# Antibody variants against the helical face of an MpsC domain

The binder covers a largely helical surface of a bacterial Na+-translocating membrane potential-generating system MpsC domain-containing protein, where nonpolar side chains lie among acidic and basic ones. It is an antibody Fv, and both its heavy and light chains reach this surface.

Target sequence: MEKTRGQLEAQISDAVIRFEKEYMGRGPLETKTYILDDLVVVRLKGVLTRAECQLAESTDAYNGRDLIKRMRHALLEKGRPMLDAIIHDILGTRVKSLHTDLSTITGERIIIFSLESRPEALPE

Starting Fv: VH: QVQLQESGPGLVKPSETLSLTCTVSGFSLRDYFLHWVRQAPGKGLEWLGVINHEGFSFYNTPFTSRLTISVDTSKNQFSLKLSSVTAADTAVYYCARGTAFYPDHWGQGTLVTVSS VL: EIVLTQSPDFQSVTPKEKVTITCRASQSVDIWLHWYQQKPDQSPKLLIKHISDLLSGIPSRFSGSGSGTDFTLTINSLEAEDAATYYCQQFPIIPSTFGQGTKLEIK

The two are predicted to dock like this:
Amino acid sequence: MEKTRGQLEAQISDAVIRFEKEYMGRGPLETKTYILDDLVVVRLKGVLTRAECQLAESTDAYNGRDLIKRMRHALLEKGRPMLDAIIHDILGTRVKSLHTDLSTITGERIIIFSLESRPEALPE
Amino acid sequence: QVQLQESGPGLVKPSETLSLTCTVSGFSLRDYFLHWVRQAPGKGLEWLGVINHEGFSFYNTPFTSRLTISVDTSKNQFSLKLSSVTAADTAVYYCARGTAFYPDHWGQGTLVTVSS
Amino acid sequence: EIVLTQSPDFQSVTPKEKVTITCRASQSVDIWLHWYQQKPDQSPKLLIKHISDLLSGIPSRFSGSGSGTDFTLTINSLEAEDAATYYCQQFPIIPSTFGQGTKLEIK
Repeated sequence: MEKTRGQLEAQISDAVIRFEKEYMGRGPLETKTYILDDLVVVRLKGVLTRAECQLAESTDAYNGRDLIKRMRHALLEKGRPMLDAIIHDILGTRVKSLHTDLSTITGERIIIFSLESRPEALPE
Repeated sequence: QVQLQESGPGLVKPSETLSLTCTVSGFSLRDYFLHWVRQAPGKGLEWLGVINHEGFSFYNTPFTSRLTISVDTSKNQFSLKLSSVTAADTAVYYCARGTAFYPDHWGQGTLVTVSS
Repeated sequence: EIVLTQSPDFQSVTPKEKVTITCRASQSVDIWLHWYQQKPDQSPKLLIKHISDLLSGIPSRFSGSGSGTDFTLTINSLEAEDAATYYCQQFPIIPSTFGQGTKLEIK
């Protein structure tokens, strides 16, 4: 094993930032990745556009926030094979499932990849 | 042993459809993407597109109107169809296995000549 | 589209010399730069992934380096069997693109 856990985490963060920028149209302001045995947690900050922030803050804010969440979910589902491929390319381990949610209050997204097994690339 | 074998007609007439098959073995289709890349005689490599076992695919932009890539997992086969061909489509066509991002194992390639 | 420009296009080299091939991207590709070798009448072969990760079975005389937009493939002590065309390739940006190639011939 040539790479540290921190290096693998940084590579995942960089790839997810690129994915968000190239396929979703906007990169996050900050990204942090944690590899926890057979889980990979990616925390993205600043994922909402200014327009989305205004919609979430309007007088009809509940309907606006729900619309943002549904739209973002649909976009993520279209890109899921690429997100899974990022994890598989870097860690050599297949993704079993992906779980995510977006806060329309903070503009933060959390993505959790549940893996088929603990990556062999991960140091002890 | 990873094996990829391209097959199809070596000669195609202008304006017709070029059709190729890539038969694969020695790896799980669930774990890899299949790329198509071509190389005109004496020229460099040109990426055409990529597909996975579920049919999720990306195409090189100039080809989106003419190119179809497909998969038949029951036969371990991937297919390429390129419509409305011209002499500019004469090339060696490769299929290659890899991640979504780069091929790591290539077939031997098959020359397709577009000529009347 | 990302244009990858390799330098030189062609180089005639003497065995045991150090050979350097460069690849410049028109915009940043981060770590997503890969190198291939293609010998005459053969399929391309992946040498290096992610800038510098040498594939299993590739001789240690090959190395890759660089970051951002500027990348280098180095052959530290050229062997006769290294006569080939070398390509760089990127892919976080669709479409995936290859450099135009660098042909090495043995003098």

Numbering runs sequentially along each chain shown and follows no antibody scheme. All structures are computed, and each outcome reflects a prediction about the interface, with no affinity measured.

In the starting model, the heavy loops lie across target P81, M82, A85, I86 and D89 and extend to H88 and R94. The light loops cover target Q11, A15, R18, E22 and Y23, and also reach M82, D89 and I90. Each variant is made from the incumbent, the best design so far, and judged against it.

## Heavy D31F, heavy F101W and light D53G

Together, heavy D31F, heavy F101W and light D53G are predicted to impair binding, so the start remains the incumbent. There, heavy D31 makes a backbone hydrogen bond to target H88, heavy F101 rests against target M82, A85, I86 and D89, and light D53 forms a salt bridge with target K3. Glycine cannot keep that bridge, and tryptophan may crowd the helix. The variant cannot be placed reliably, however, so neither explanation can be checked.

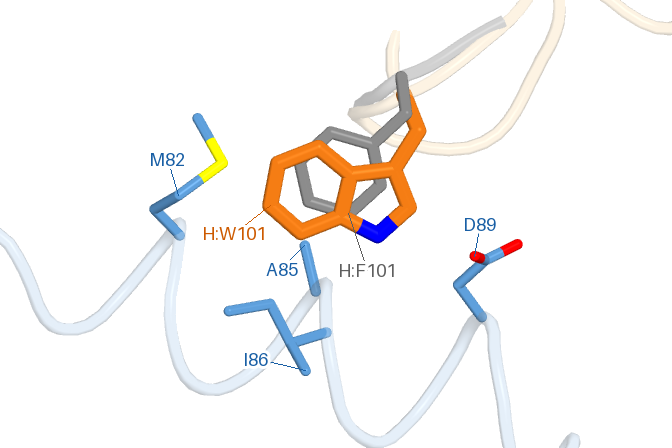
Heavy F101W, with the variant laid onto the earlier pose, showing the old side chain in gray, the new one in orange and target M82, A85, I86 and D89 in blue. Here and below, any dashes link polar atoms that lie close in one sampled model; only those that persist from model to model count as bonds in the text.

## Light D30G

Light D30G is predicted to improve binding greatly and is carried forward. The aspartate in CDR-L1 only grazes target R18, and the glycine lies at the edge of target D14 and R18. Nearby, light S28 adds a hydrogen bond to target R18 alongside its existing backbone bond. Glycine may let the loop settle more favorably, and it also removes a negative charge near the acidic target D14.

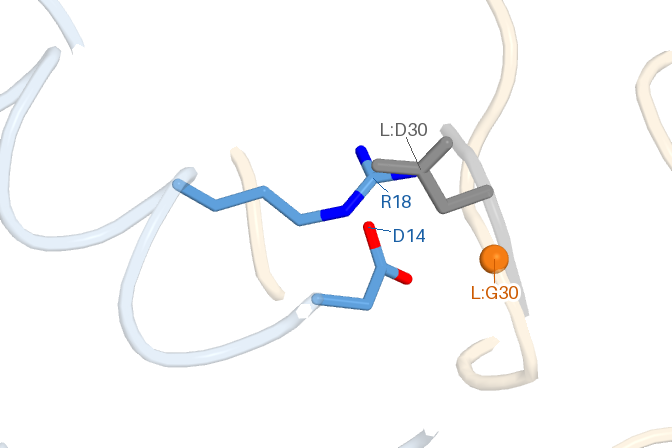
Light D30G beside target D14 and R18.

## Heavy F56M

Heavy F56M impairs predicted binding and is dropped. In the incumbent, this CDR-H2 phenylalanine spreads across target K78, G79, P81 and M82, whereas methionine keeps only P81. Both side chains are nonpolar, which suggests that the broad, rigid ring covers this stretch in a way that a flexible chain cannot.

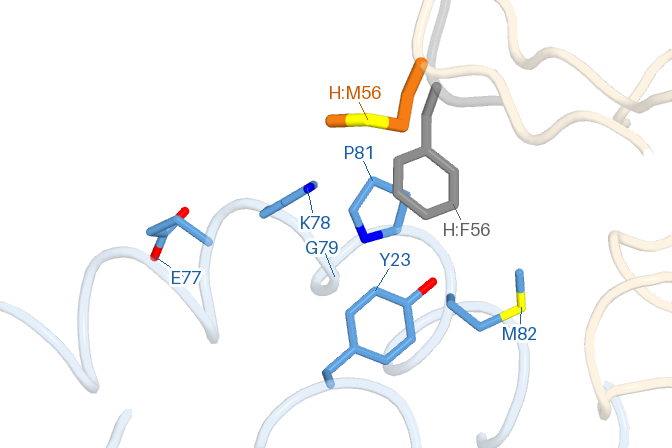
Heavy F56M with target Y23, K78, G79, P81 and M82.

## Light I31N

With light I31N, binding is predicted to be severely impaired, and the incumbent stands. The CDR-L1 isoleucine leans on target Q11, while the asparagine variant has no dependable placement. Asparagine might seem a natural partner for glutamine, but the result suggests that nonpolar bulk serves better here, either against the target or in supporting the loop.

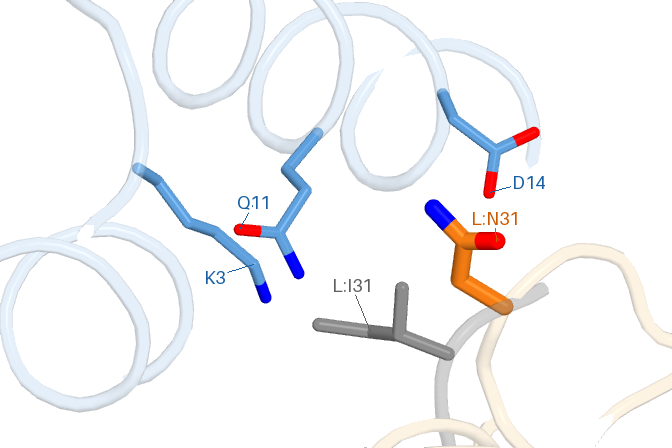
Light I31N near target K3, Q11 and D14.

## Heavy F58V, light H50Q and light I93E

The combination of heavy F58V, light H50Q and light I93E is predicted to impair binding sharply, and none is kept. In the incumbent, heavy F58 covers target Y23 and M82, light H50 hydrogen-bonds to target D89, and light I93 brushes target R18. The variant's pose is too uncertain to read. Valine probably loses the ring's reach and glutamine may disturb the hydrogen bond, but the cost cannot be divided among the edits.

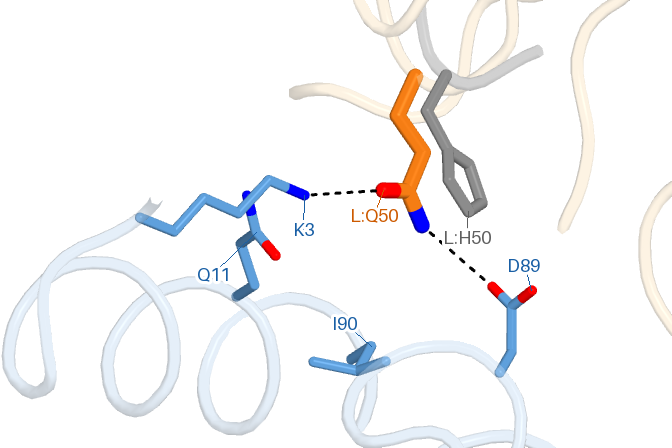
Light H50Q with target K3, Q11, D89 and I90.

## Heavy R30H, light S28D and light W32H

Heavy R30H, light S28D and light W32H jointly impair predicted binding, leaving the incumbent in place. Light D28 keeps the backbone bond to target R18 and forms a salt bridge with it. However, light W32 lies against target A15 and I90 and hydrogen-bonds to D89, where the smaller histidine makes only glancing contact. Heavy H30 has no stable partner, giving up the arginine's salt bridge to target E116 along with its like-charge approach to target R94. These losses plausibly outweigh the new charge pair.

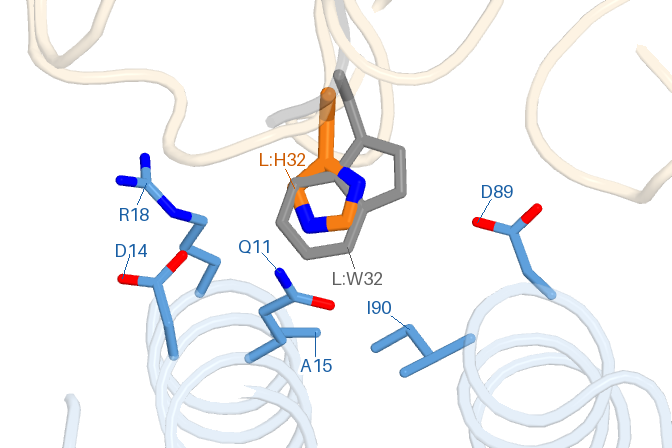
Light W32H among target Q11, D14, A15, R18, D89 and I90.

## Heavy F58L and light P92N

Pairing heavy F58L with light P92N is predicted to impair binding, and the variant is set aside. The leucine in CDR-H2 retains target M82 but loses Y23. Around target R18, hydrogen bonds change hands: the backbones of light N92 and F91 gain them, while light S28 loses its own. Either the missing ring or this rearrangement could be responsible.

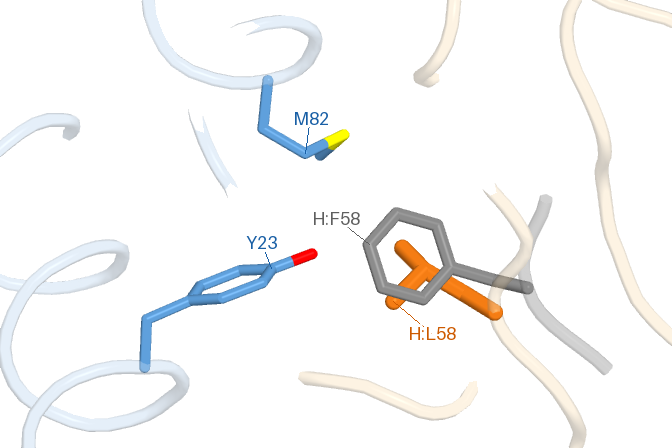
Heavy F58L beside target Y23 and M82.

## Heavy A100Y and heavy Y102R

Heavy A100Y with heavy Y102R is predicted to improve binding, and both CDR-H3 edits enter the incumbent. Heavy Y100 extends the alanine's contact with target M82 to A85, while heavy F101 gives up M82. Heavy R102 replaces the tyrosine's marginal contact with target D89 by a salt bridge. Wider nonpolar coverage and a complementary charge both seem suited to this helix, though their shares are not separated.

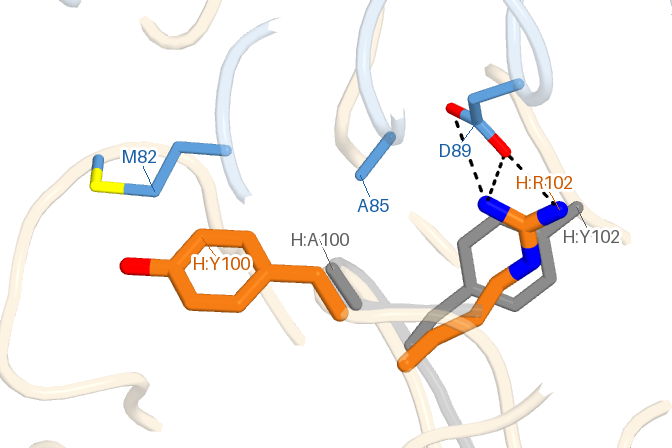
Heavy A100Y and heavy Y102R with target M82, A85 and D89.

## Heavy F56E

A large impairment of binding is predicted for heavy F56E, so the phenylalanine stays. Its ring sits against target P81 and M82, whereas glutamate scarcely reaches P81. As with methionine, coverage shrinks, and placing a carboxylate beside nonpolar residues probably adds a further cost.

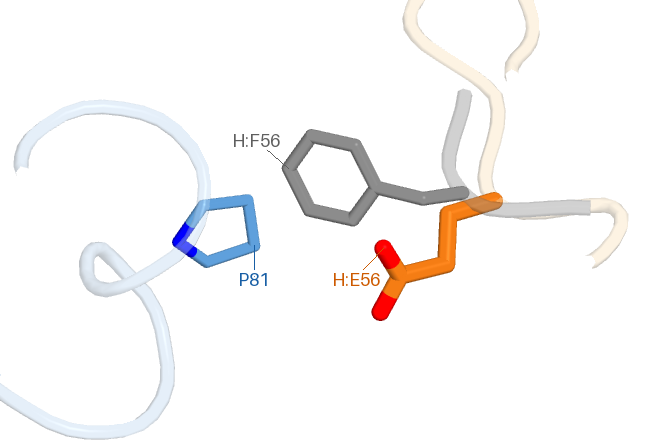
Heavy F56E near target P81, with the old binder laid onto the new pose.

## Heavy R102A and light S28Y

Heavy R102A and light S28Y are together predicted to impair binding greatly, and both are discarded. Alanine removes the salt bridge to target D89. Tyrosine loses the serine's backbone and side-chain hydrogen bonds to target R18 and merely skims D14 and R18. Light I93 gains contact with target R18, apparently too little to offset polar losses on both chains.

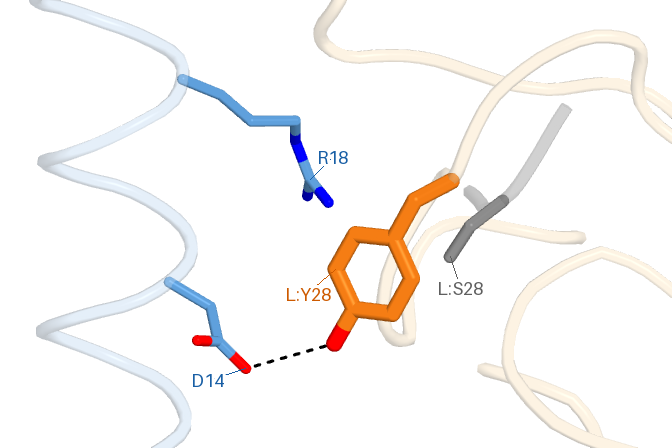
Light S28Y beside target D14 and R18.

## Heavy E54R

Heavy E54R leaves predicted binding about the same, and the incumbent is retained. The CDR-H2 glutamate only just meets target P81, and the arginine finds no lasting partner. Tolerance of a charge reversal suggests that this side chain is peripheral to the interface.

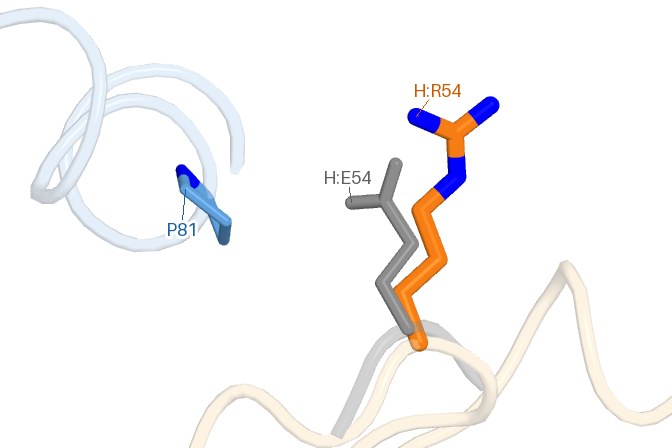
Heavy E54R near target P81.

## Heavy T99S, light P92N and light P95T

The variant carrying heavy T99S, light P92N and light P95T is predicted to improve binding greatly and becomes the incumbent. Light P92 rests on target R18, whereas N92 lies against target E22 and hydrogen-bonds to it. Its neighbor, light I93, gains contact with target R18 and F19. Heavy position 99 stays at the fringe of target D89, and light position 95 has no consistent contact before or after.

Replacing both prolines may let CDR-L3 fit the helix more closely. Light P92N also appears in the unfavorable variant with heavy F58L, where it bonds to target R18 instead, so it cannot be assumed to help by itself.

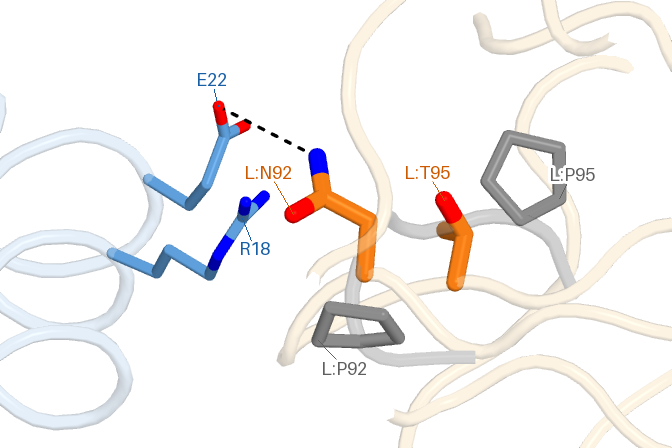
Light P92N and light P95T with target R18 and E22.

## Light S28R

Predicted binding is essentially unchanged by light S28R, which is not adopted. Arginine keeps the backbone hydrogen bond to target R18 but loses the serine's side-chain bond. Elsewhere, light I31 gains contact with target I90, and light W32 with target I86. Either the backbone bond is the more important one, or the new contacts compensate.

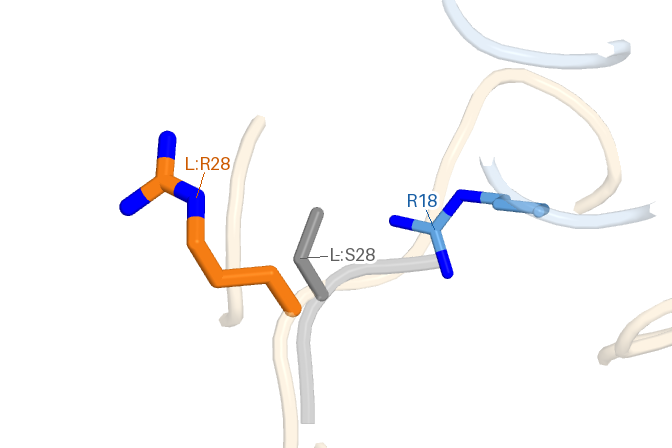
Light S28R beside target R18.

## Heavy S99V and light I94R

Heavy S99V with light I94R makes little difference to predicted binding, so the incumbent holds. Valine, like serine, only grazes target D89. Light I94 loosely borders target E22, Y23 and M82, while arginine hydrogen-bonds to the backbone of E22. That bond may do no more than repay the cost of restraining and partly desolvating a long, charged side chain.

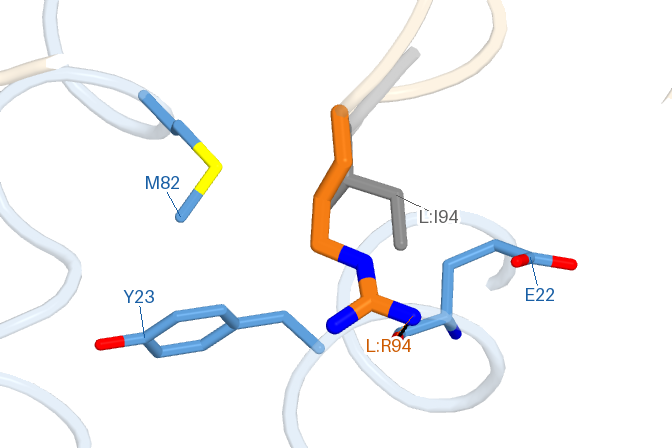
Light I94R with target E22, Y23 and M82.

## Light I31H and light I94N

Combining light I31H and light I94N is predicted to impair binding, and neither is carried forward. Histidine keeps contact with target Q11 and adds I90, while light N94 retains only a faint contact with target E22. Light N92 loses its hydrogen bond to that glutamate. A disturbed CDR-L3 could explain the result, although histidine may also be a poorer fit than its contacts suggest.

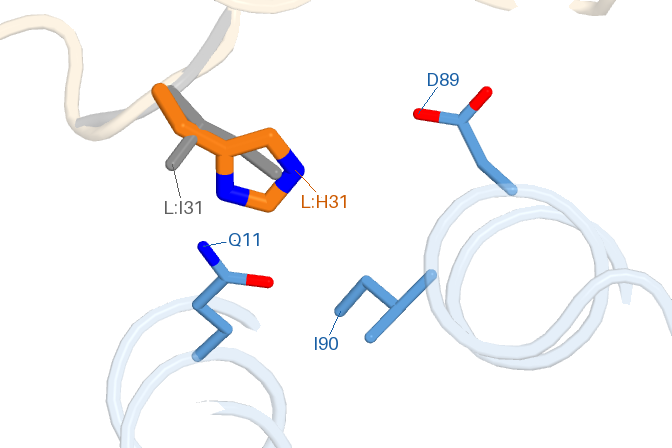
Light I31H with target Q11, D89 and I90.

## Light I31T

Light I31T impairs predicted binding, and the isoleucine is kept. Threonine is also branched, but it is smaller and more polar, and it hardly meets target Q11. This agrees with the asparagine and histidine variants in suggesting a preference for an aliphatic side chain. Heavy D31 also loses a backbone hydrogen bond to target R94, a change the local contacts do not explain.

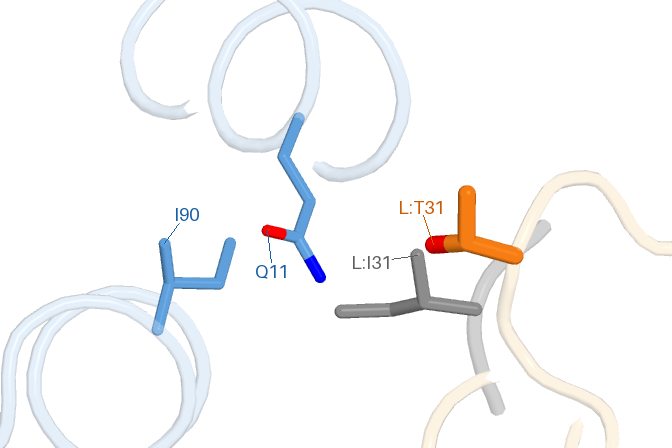
Light I31T near target Q11 and I90.

## The design with heavy T99S, A100Y and Y102R and light D30G, P92N and P95T

The best design overall carries heavy T99S, A100Y and Y102R with light D30G, P92N and P95T. It is predicted to bind far better than the start, and its interface is modelled with confidence.

Final Fv: VH: QVQLQESGPGLVKPSETLSLTCTVSGFSLRDYFLHWVRQAPGKGLEWLGVINHEGFSFYNTPFTSRLTISVDTSKNQFSLKLSSVTAADTAVYYCARGSYFRPDHWGQGTLVTVSS VL: EIVLTQSPDFQSVTPKEKVTITCRASQSVGIWLHWYQQKPDQSPKLLIKHISDLLSGIPSRFSGSGSGTDFTLTINSLEAEDAATYYCQQFNIITSTFGQGTKLEIK

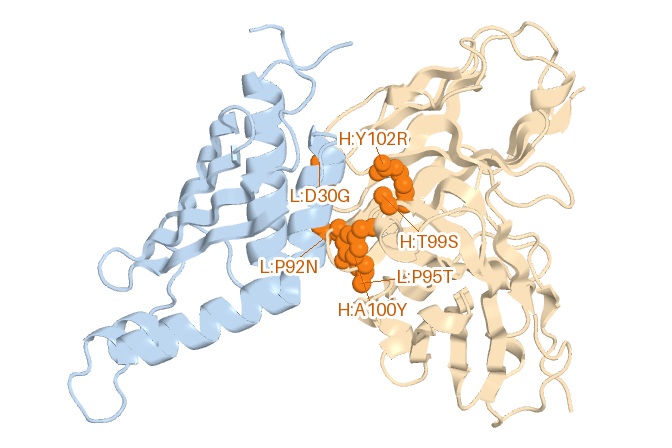
The whole final complex, with the target in pale blue, the binder in pale orange and the side chains that differ from the start as orange spheres.

## What this target wants from a binder

The predictions favor aromatic coverage of target Y23, P81, M82, A85 and I86, supplied by heavy F56, F58, Y100 and F101. The evidence is clearest at heavy position 56, where methionine and glutamate each impair predicted binding alone. Smaller side chains at heavy position 58 also look unfavorable, though they appear only alongside other edits.

Around that patch, the models favor polar partners for the target's charges. Target D89 takes a salt bridge from heavy R102 and hydrogen bonds from light W32 and H50. Target R18 bonds to light S28, with glycine preferred over aspartate at light position 30. Target E22 pairs with light N92 in a loop that also carries T95 and brings I93 against the helix. Opposite target Q11, light position 31 fares best as isoleucine.

Heavy positions 54 and 99 and light positions 28 and 94 tolerate some substitutions without predicted gain. The predictions argue against removing the CDR-H2 rings, making light position 31 polar, or giving up the backbone bond from light position 28 to target R18 and the polar contacts to target E22 and D89.